# Designing a nanobody against an HPr family phosphocarrier protein

The target is a bacterial HPr family phosphocarrier protein.

Target sequence: MRAATTTIVNRLGLHARPAMTFVEEASRFIAEITVRKCCEGETVDGKSILQMLMLAGTCGTLIEITADGTDENDALAALVRLVELRFGEDE

Starting nanobody, numbered sequentially along its chain: QVQLVESGGGLVQAGGSLRLSCVVSGSYSRLLYMGWYRQAPGKQRELVAAIDEYDDTAYVDSVKGRFTISKDNAKKTVYLQMNSLKPEDTADYFCNLELWDGELQSVWGQGTQVTVSS

Computed backbone of the complex, before any changes:
């Protein structure tokens, strides 16, 4: 099991498009993926569109991504990069 | 072309119940989720409840245990059963459909007003 923290940096935060982009990328990996806001302790399934939407991450929110499985390192690296690149949004 | 029509809003006393309906017309290739959002005057629209293609549901904490989202595929209708209503639930309620057809499509209804008096 590996974990990393990263900050949501796209202007609109974790709305439907970034949430789905995250879920699609996470679903490419065997590892279990969970996400939480660092201050609240509540975790969500990173492969569930509904749970990712309910996280309600805004721009500036610090999140923790946890990956647990055979490809956990590759999954974590890919997902952290996706967040850092603003989920592919220009702003 | 997909269209959504909400109904069931109205005025209700605190502690009361309402059932919102959202009728979906048209056809689509893949449903990601259906949701209910609400917007109070001067505030941002916020998600209230959602149901996905696998019938899994999710709710914001402020409505858990009070609201239930469900769907009837035969009637192409999604419901929001709202029990134990509070004045802070007063808002315009909007049905939302998120579709995937090679790209994300968001479809919104016109809204139905819910007013909860104390």
């Amino acid at each position: 099991m590996r974990a990393a923290t990263t900050t949501i940096v796209n202007r609109l935060g974790l709305h439907a498009r970034p949430a789905m982009t995250f879920v699609e990328e996470a679903s490419r990996f065997i590892a279990e993926i969970t996400v939480r806001k660092c201050c609240e302790g509540e975790t969500v399934d990173g492969k569930s569109i509904l749970q990712m939407l309910m996280l309600a991450g805004t721009c500036g929110t610090l999140i923790e991504i946890t990956a647990d499985g055979t490809d956990e390192n590759d999954a974590l690296a890919a997902l952290v990069r996706l967040v850092e690149l603003r989920f592919g949004e220009d702003e | 072309q997909v269209q959504l029509v909400e109904s069931g809003g109205g005025l209700v006393q605190a502690g009361g119940s309402l059932r919102l309906s959202c009728v979906v017309s048209g056809s689509y290739s893949r449903l990601l989720y259906m949701g209910w959002y609400r917007q109070a005057p001067g505030k941002q629209r916020e998600l209230v409840a959602a149901i996905d293609e696998y019938d899994d549901t999710a709710y914001v904490d402020s409505v858990k245990g009070r609201f239930t989202i469900s769907k009837d595929n035969a009637k192409k209708t999604v419901y929001l059963q709202m029990n134990s209503l509070k004045p802070e639930d007063t808002a315009d309620y909007f049905c939302n459909l998120e579709l995937w057809d090679g790209e994300l499509q968001s479809v919104w209804g016109q809204g139905t007003q819910v007013t909860v008096s104390s």

All structures and outcomes here are computed predictions, untested by experiment.

## Mutant 1

The binder's Leu32 rests on target Met20, its Asp52 on target Leu50, and its Ala58 on target Leu50 and Met54. Do glycine in place of Leu32, asparagine in place of Asp52 and leucine in place of Ala58 enhance predicted affinity over the starting design?

No, they diminish it, so the start remains the working design. No reliable pose emerges, though glycine presumably gives up a hydrophobic contact.

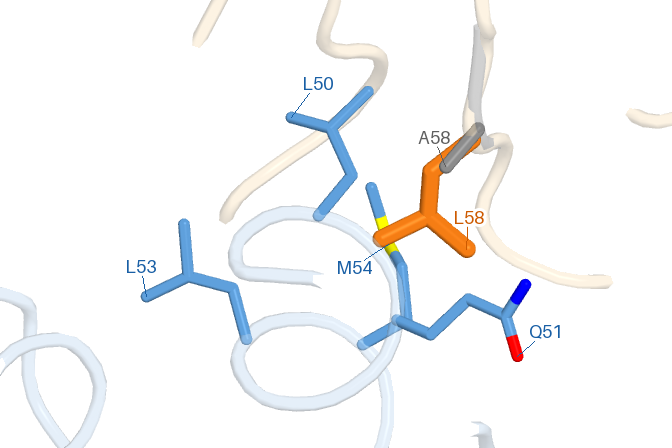
Leucine (orange) in place of Ala58 (gray), overlaid on the earlier pose, with target Leu50, Gln51, Leu53 and Met54 (blue). The close-ups each come from a single predicted structure, whose polar contacts are dashed; the discussion ignores those that don't recur across predictions.

## Mutant 2

What happens to predicted binding with serine in place of both Asp52 and Ala58, which share target Leu50?

It weakens, and the binder's placement is uncertain. Small polar serines may cover this greasy patch poorly.

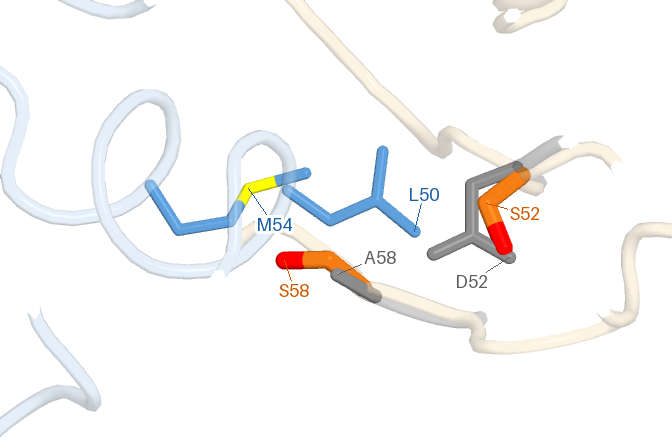
Serines in place of Asp52 and Ala58, overlaid on the earlier pose, with target Leu50 and Met54.

## Mutant 3

Leu32 meets target Met20, while Trp100 grazes target Glu24. Is predicted binding worse with isoleucine in place of Leu32 and arginine in place of Trp100?

No, it is better, and this becomes the working design. Ile32 leans on target Ile49, and Arg100 forms a salt bridge with target Glu24. Pairing opposite charges plausibly helps, though either mutation could contribute.

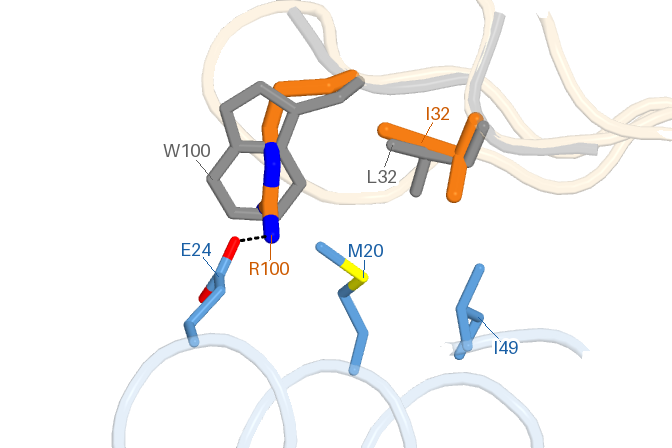
Isoleucine and arginine in place of Leu32 and Trp100, with target Met20, Glu24 and Ile49.

## Mutant 4

Asp52 contacts target Leu50, and Leu104 covers target Ala16 and Arg17. Do serine in place of Asp52 and glutamine in place of Leu104 enhance predicted affinity?

No, it is greatly diminished, with no dependable pose. Polar glutamine may be a poor substitute for leucine against this helix.

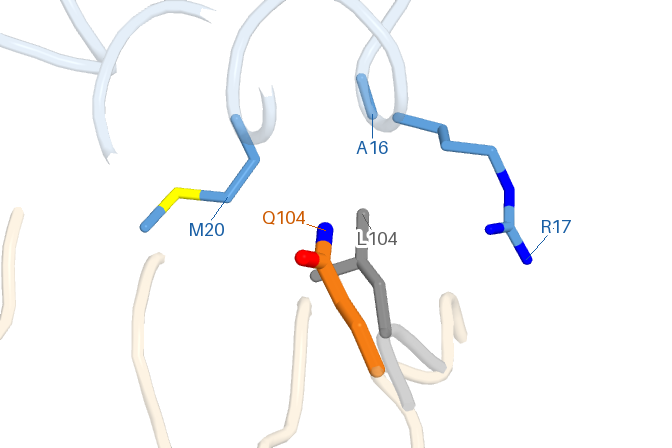
Glutamine in place of Leu104, overlaid on the earlier pose, with target Ala16, Arg17 and Met20.

## Mutant 5

Ile51 and Thr57 brush target Leu50, and Tyr59 brushes target Met54. What happens with phenylalanine in place of Ile51, tyrosine in place of Thr57 and alanine in place of Tyr59?

Predicted binding weakens. All three remain marginal, but Tyr33 loses target Leu50 and Leu104 loses target Ala16, suggesting an indirect shift in fit.

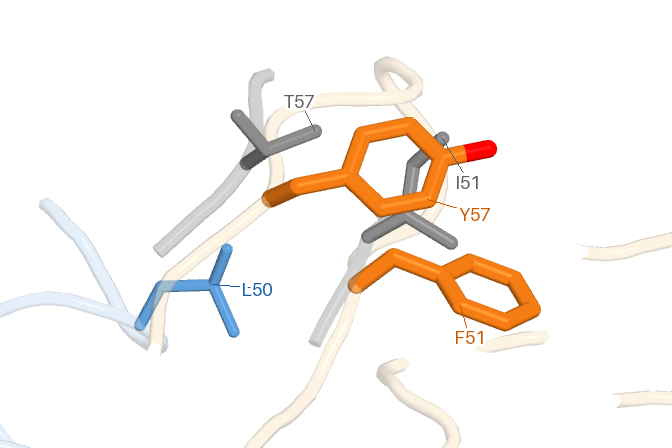
Phenylalanine and tyrosine in place of Ile51 and Thr57, with target Leu50.

## Mutant 6

Tyr33 lies against target Ile49, Leu50 and Leu53, Tyr59 skims target Met54, and Arg100 pairs with target Glu24. Is predicted binding worse with methionine in place of Tyr33, glutamate in place of Tyr59 and glutamine in place of Arg100?

Yes, far worse, and the pose is unresolved. Losing both a broad aromatic surface and a charge pair is a likely cause.

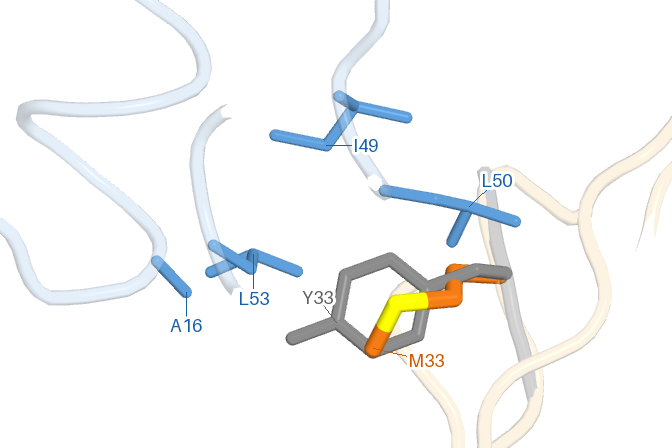
Methionine in place of Tyr33, overlaid on the earlier pose, with target Ala16, Ile49, Leu50 and Leu53.

## Mutant 7

Asp56 and Thr57 only just reach target Leu50. Do asparagine in place of Asp56 and leucine in place of Thr57 enhance predicted affinity?

Yes, and both are kept. Their own contacts stay faint, but Ile32 and Leu104 gain target Met20, while Leu104 leaves target Ala16. A less polar loop may settle better beside the hydrophobic patch.

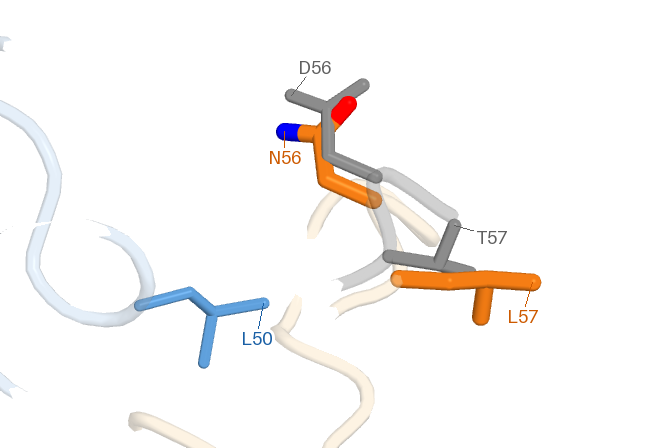
Asparagine and leucine in place of Asp56 and Thr57, with target Leu50.

## Mutant 8

Asn56 grazes target Leu50, Arg100 bridges to target Glu24, and Leu104 covers target Arg17 and Met20. What happens with aspartate in place of Asn56, phenylalanine in place of Arg100 and valine in place of Leu104?

Predicted binding gets much weaker. Asp56 and Val104 keep the same partners, but Phe100 hardly reaches target Glu24, and Leu47 loses target Leu53. The missing salt bridge is the leading suspect.

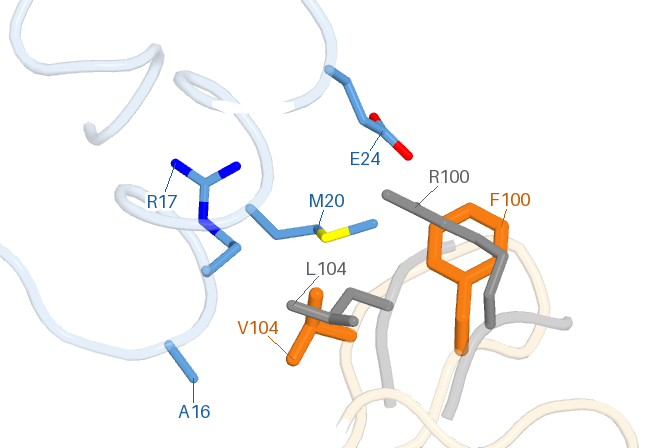
Phenylalanine and valine in place of Arg100 and Leu104, with target Ala16, Arg17, Met20 and Glu24.

## Mutant 9

Ile32 sits against target Met20 and Ile49, and Tyr59 skims target Met54. Is predicted binding worse with phenylalanine in place of Ile32 and tryptophan in place of Tyr59?

Yes, much worse. The larger side chains may crowd the interface, but there is no trustworthy pose to confirm it.

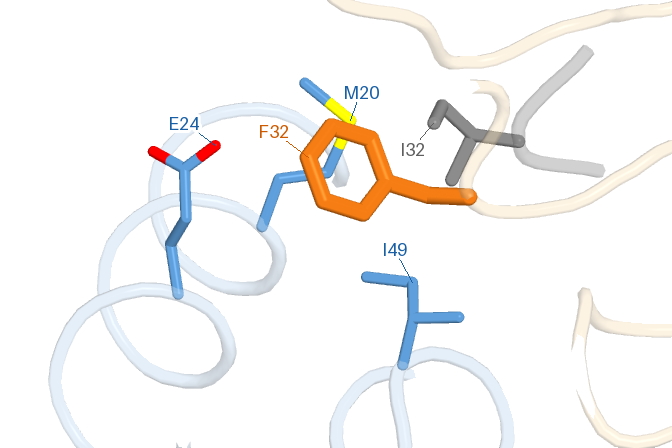
Phenylalanine in place of Ile32, with target Met20, Glu24 and Ile49.

## Mutant 10

The binder's Met34, Leu99 and Ser106 make no consistent target contact. Do valine in place of Met34, phenylalanine in place of Leu99 and valine in place of Ser106 enhance predicted affinity?

Yes, and all three join the working design. Val106 meets target Ala16, the other two stay uninvolved, and Tyr33 loses target Leu50. The new nonpolar contact may help, as may altered packing within the binder.

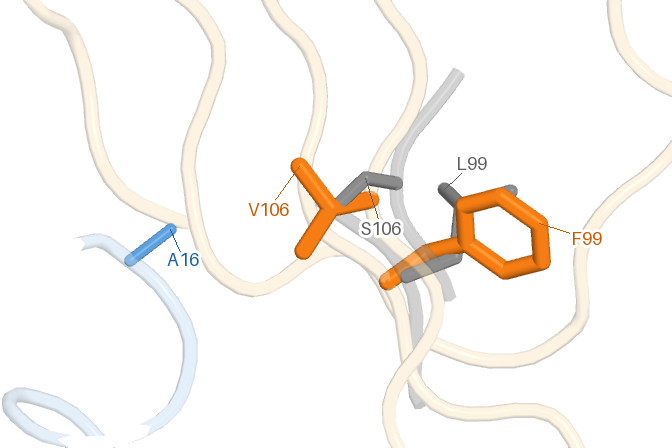
Phenylalanine and valine in place of Leu99 and Ser106, with target Ala16.

## Mutant 11

Neither Tyr54 nor Gln105 steadily touches the target. What happens with aspartate in place of Tyr54 and glutamate in place of Gln105?

Predicted binding is roughly unchanged, so the working design stands. Neither new residue engages the target, which probably explains the tolerance.

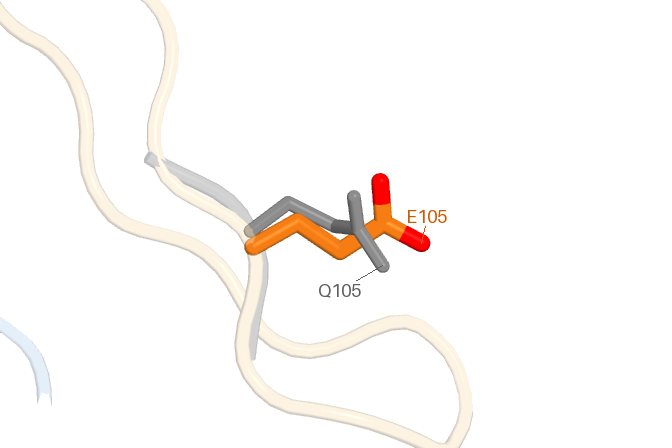
Glutamate in place of Gln105, with no target residue near enough to draw.

## Mutant 12

Asn56 brushes target Leu50, and Arg100 pairs with target Glu24. Is predicted binding worse with tryptophan in place of Asn56 and histidine in place of Arg100?

Yes, far worse, with no reliable placement. Histidine, shorter and mostly neutral, probably cannot sustain the salt bridge, and tryptophan's bulk may add to the cost.

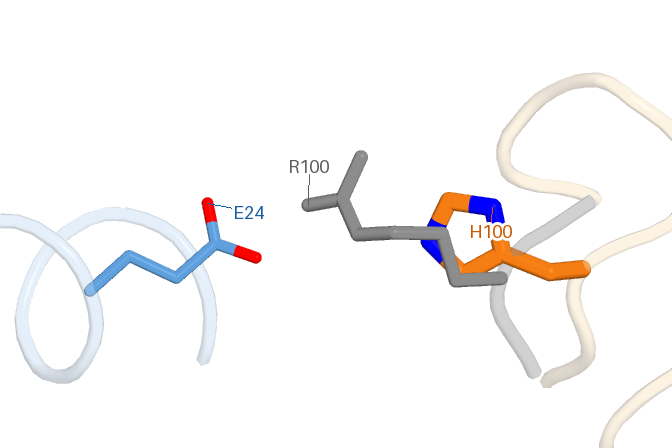
Histidine in place of Arg100, with target Glu24.

## Mutant 13

Ile32 contacts target Met20 and Ile49, Glu98 target Ala16, and Arg100 target Glu24. Do phenylalanine in place of Ile32, leucine in place of Glu98 and glycine in place of Arg100 enhance predicted affinity?

No, it is diminished. Phe32 keeps only target Met20, the salt bridge disappears, Tyr33 loses target Ile49 and Val106 loses target Ala16. Leu98 reaches target Met20 and Ile49, perhaps compensating in part.

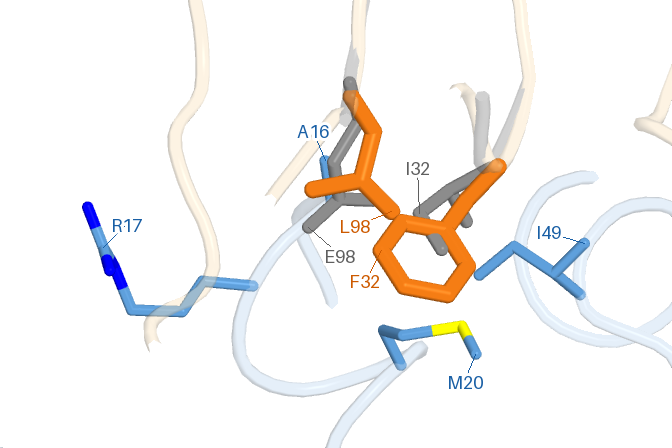
Phenylalanine and leucine in place of Ile32 and Glu98, with target Ala16, Arg17, Met20 and Ile49.

## Mutant 14

Asp52 touches target Leu50, Ala58 target Leu50 and Met54, and Arg100 target Glu24. What happens with serine in place of both Asp52 and Arg100, and aspartate in place of Ala58?

Predicted binding falls sharply, leaving the pose uncertain. A charge facing hydrophobic residues likely compounds the loss of arginine.

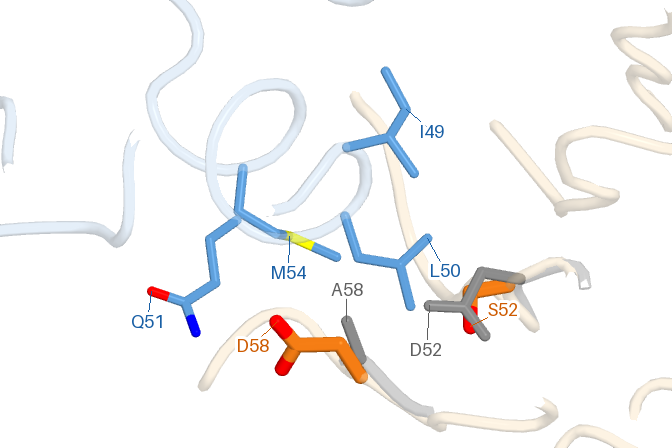
Serine and aspartate in place of Asp52 and Ala58, overlaid on the earlier pose, with target Ile49, Leu50, Gln51 and Met54.

## Mutant 15

Glu98 touches target Ala16. Leu104 covers target Arg17 and Met20, with a backbone hydrogen bond to that arginine. Is predicted binding worse with serine in place of Glu98 and histidine in place of Leu104?

Yes, much worse. Ser98 makes no lasting contact, and His104 keeps both neighbours but lacks the hydrogen bond. These losses seem to outweigh Val60's new contact with target Met54.

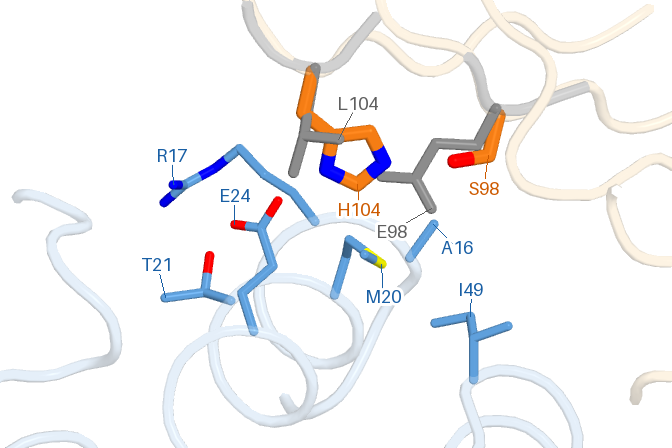
Serine and histidine in place of Glu98 and Leu104, with target residues including Ala16, Arg17 and Met20.

## Mutant 16

Tyr28 has no steady target partner, Tyr59 skims target Met54, and Glu98 rests on target Ala16. Do phenylalanine in place of both Tyr28 and Tyr59, and valine in place of Glu98, enhance predicted affinity?

Yes, and all are kept. Phe28 stays uninvolved, while Phe59 and Val98 only graze target Met54 and Ala16, respectively. Tyr33 regains target Leu50, and Val106 loses target Ala16. These contacts do not clearly explain the gain, though removing a charge near nonpolar residues may help.

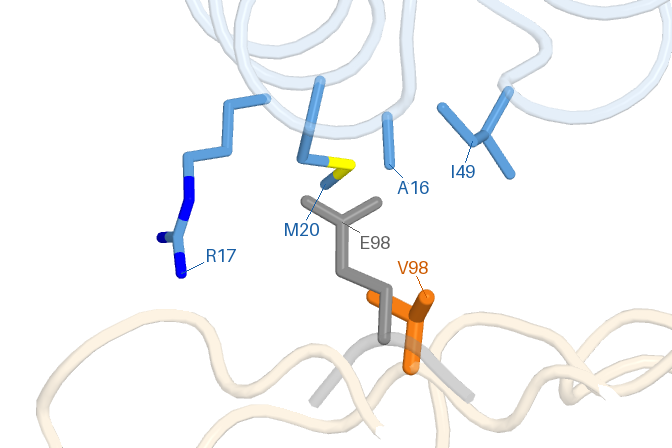
Valine in place of Glu98, with target Ala16, Arg17, Met20 and Ile49.

## What this target wants

Mutant 16 is the best design overall, predicted to bind far better than the start, with moderate confidence in its modelled interface.

Final sequence: QVQLVESGGGLVQAGGSLRLSCVVSGSFSRLIYVGWYRQAPGKQRELVAAIDEYDNLAFVDSVKGRFTISKDNAKKTVYLQMNSLKPEDTADYFCNLVFRDGELQVVWGQGTQVTVSS

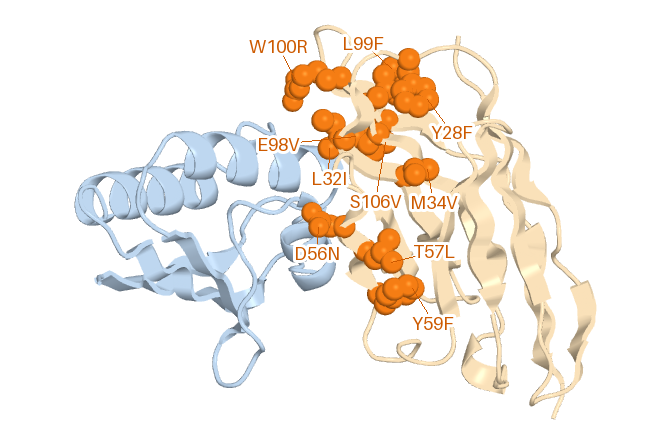
The final complex, with the target pale blue, the binder pale orange and mutated side chains as orange spheres.

The predictions favor largely hydrophobic cover for the target's Ile49, Leu50, Leu53 and Met54. The binder supplies aromatic Tyr33, aliphatic Leu47 and small Ala58, with Asp52 also against target Leu50. Branched Ile32 spans from this patch to target Met20.

Along the target's other contacted helix, they favor a long positive side chain, Arg100, for target Glu24, and Leu104 against target Arg17 and Met20. Less polar residues at binder positions 56, 57, 98 and 106 also accompany predicted gains.

They disfavor replacing the binder's Arg100, Leu104, Asp52 or Tyr33, putting glycine or phenylalanine at position 32, and making position 58 polar or bulky. Because every mutant combines mutations, each preference remains an inference.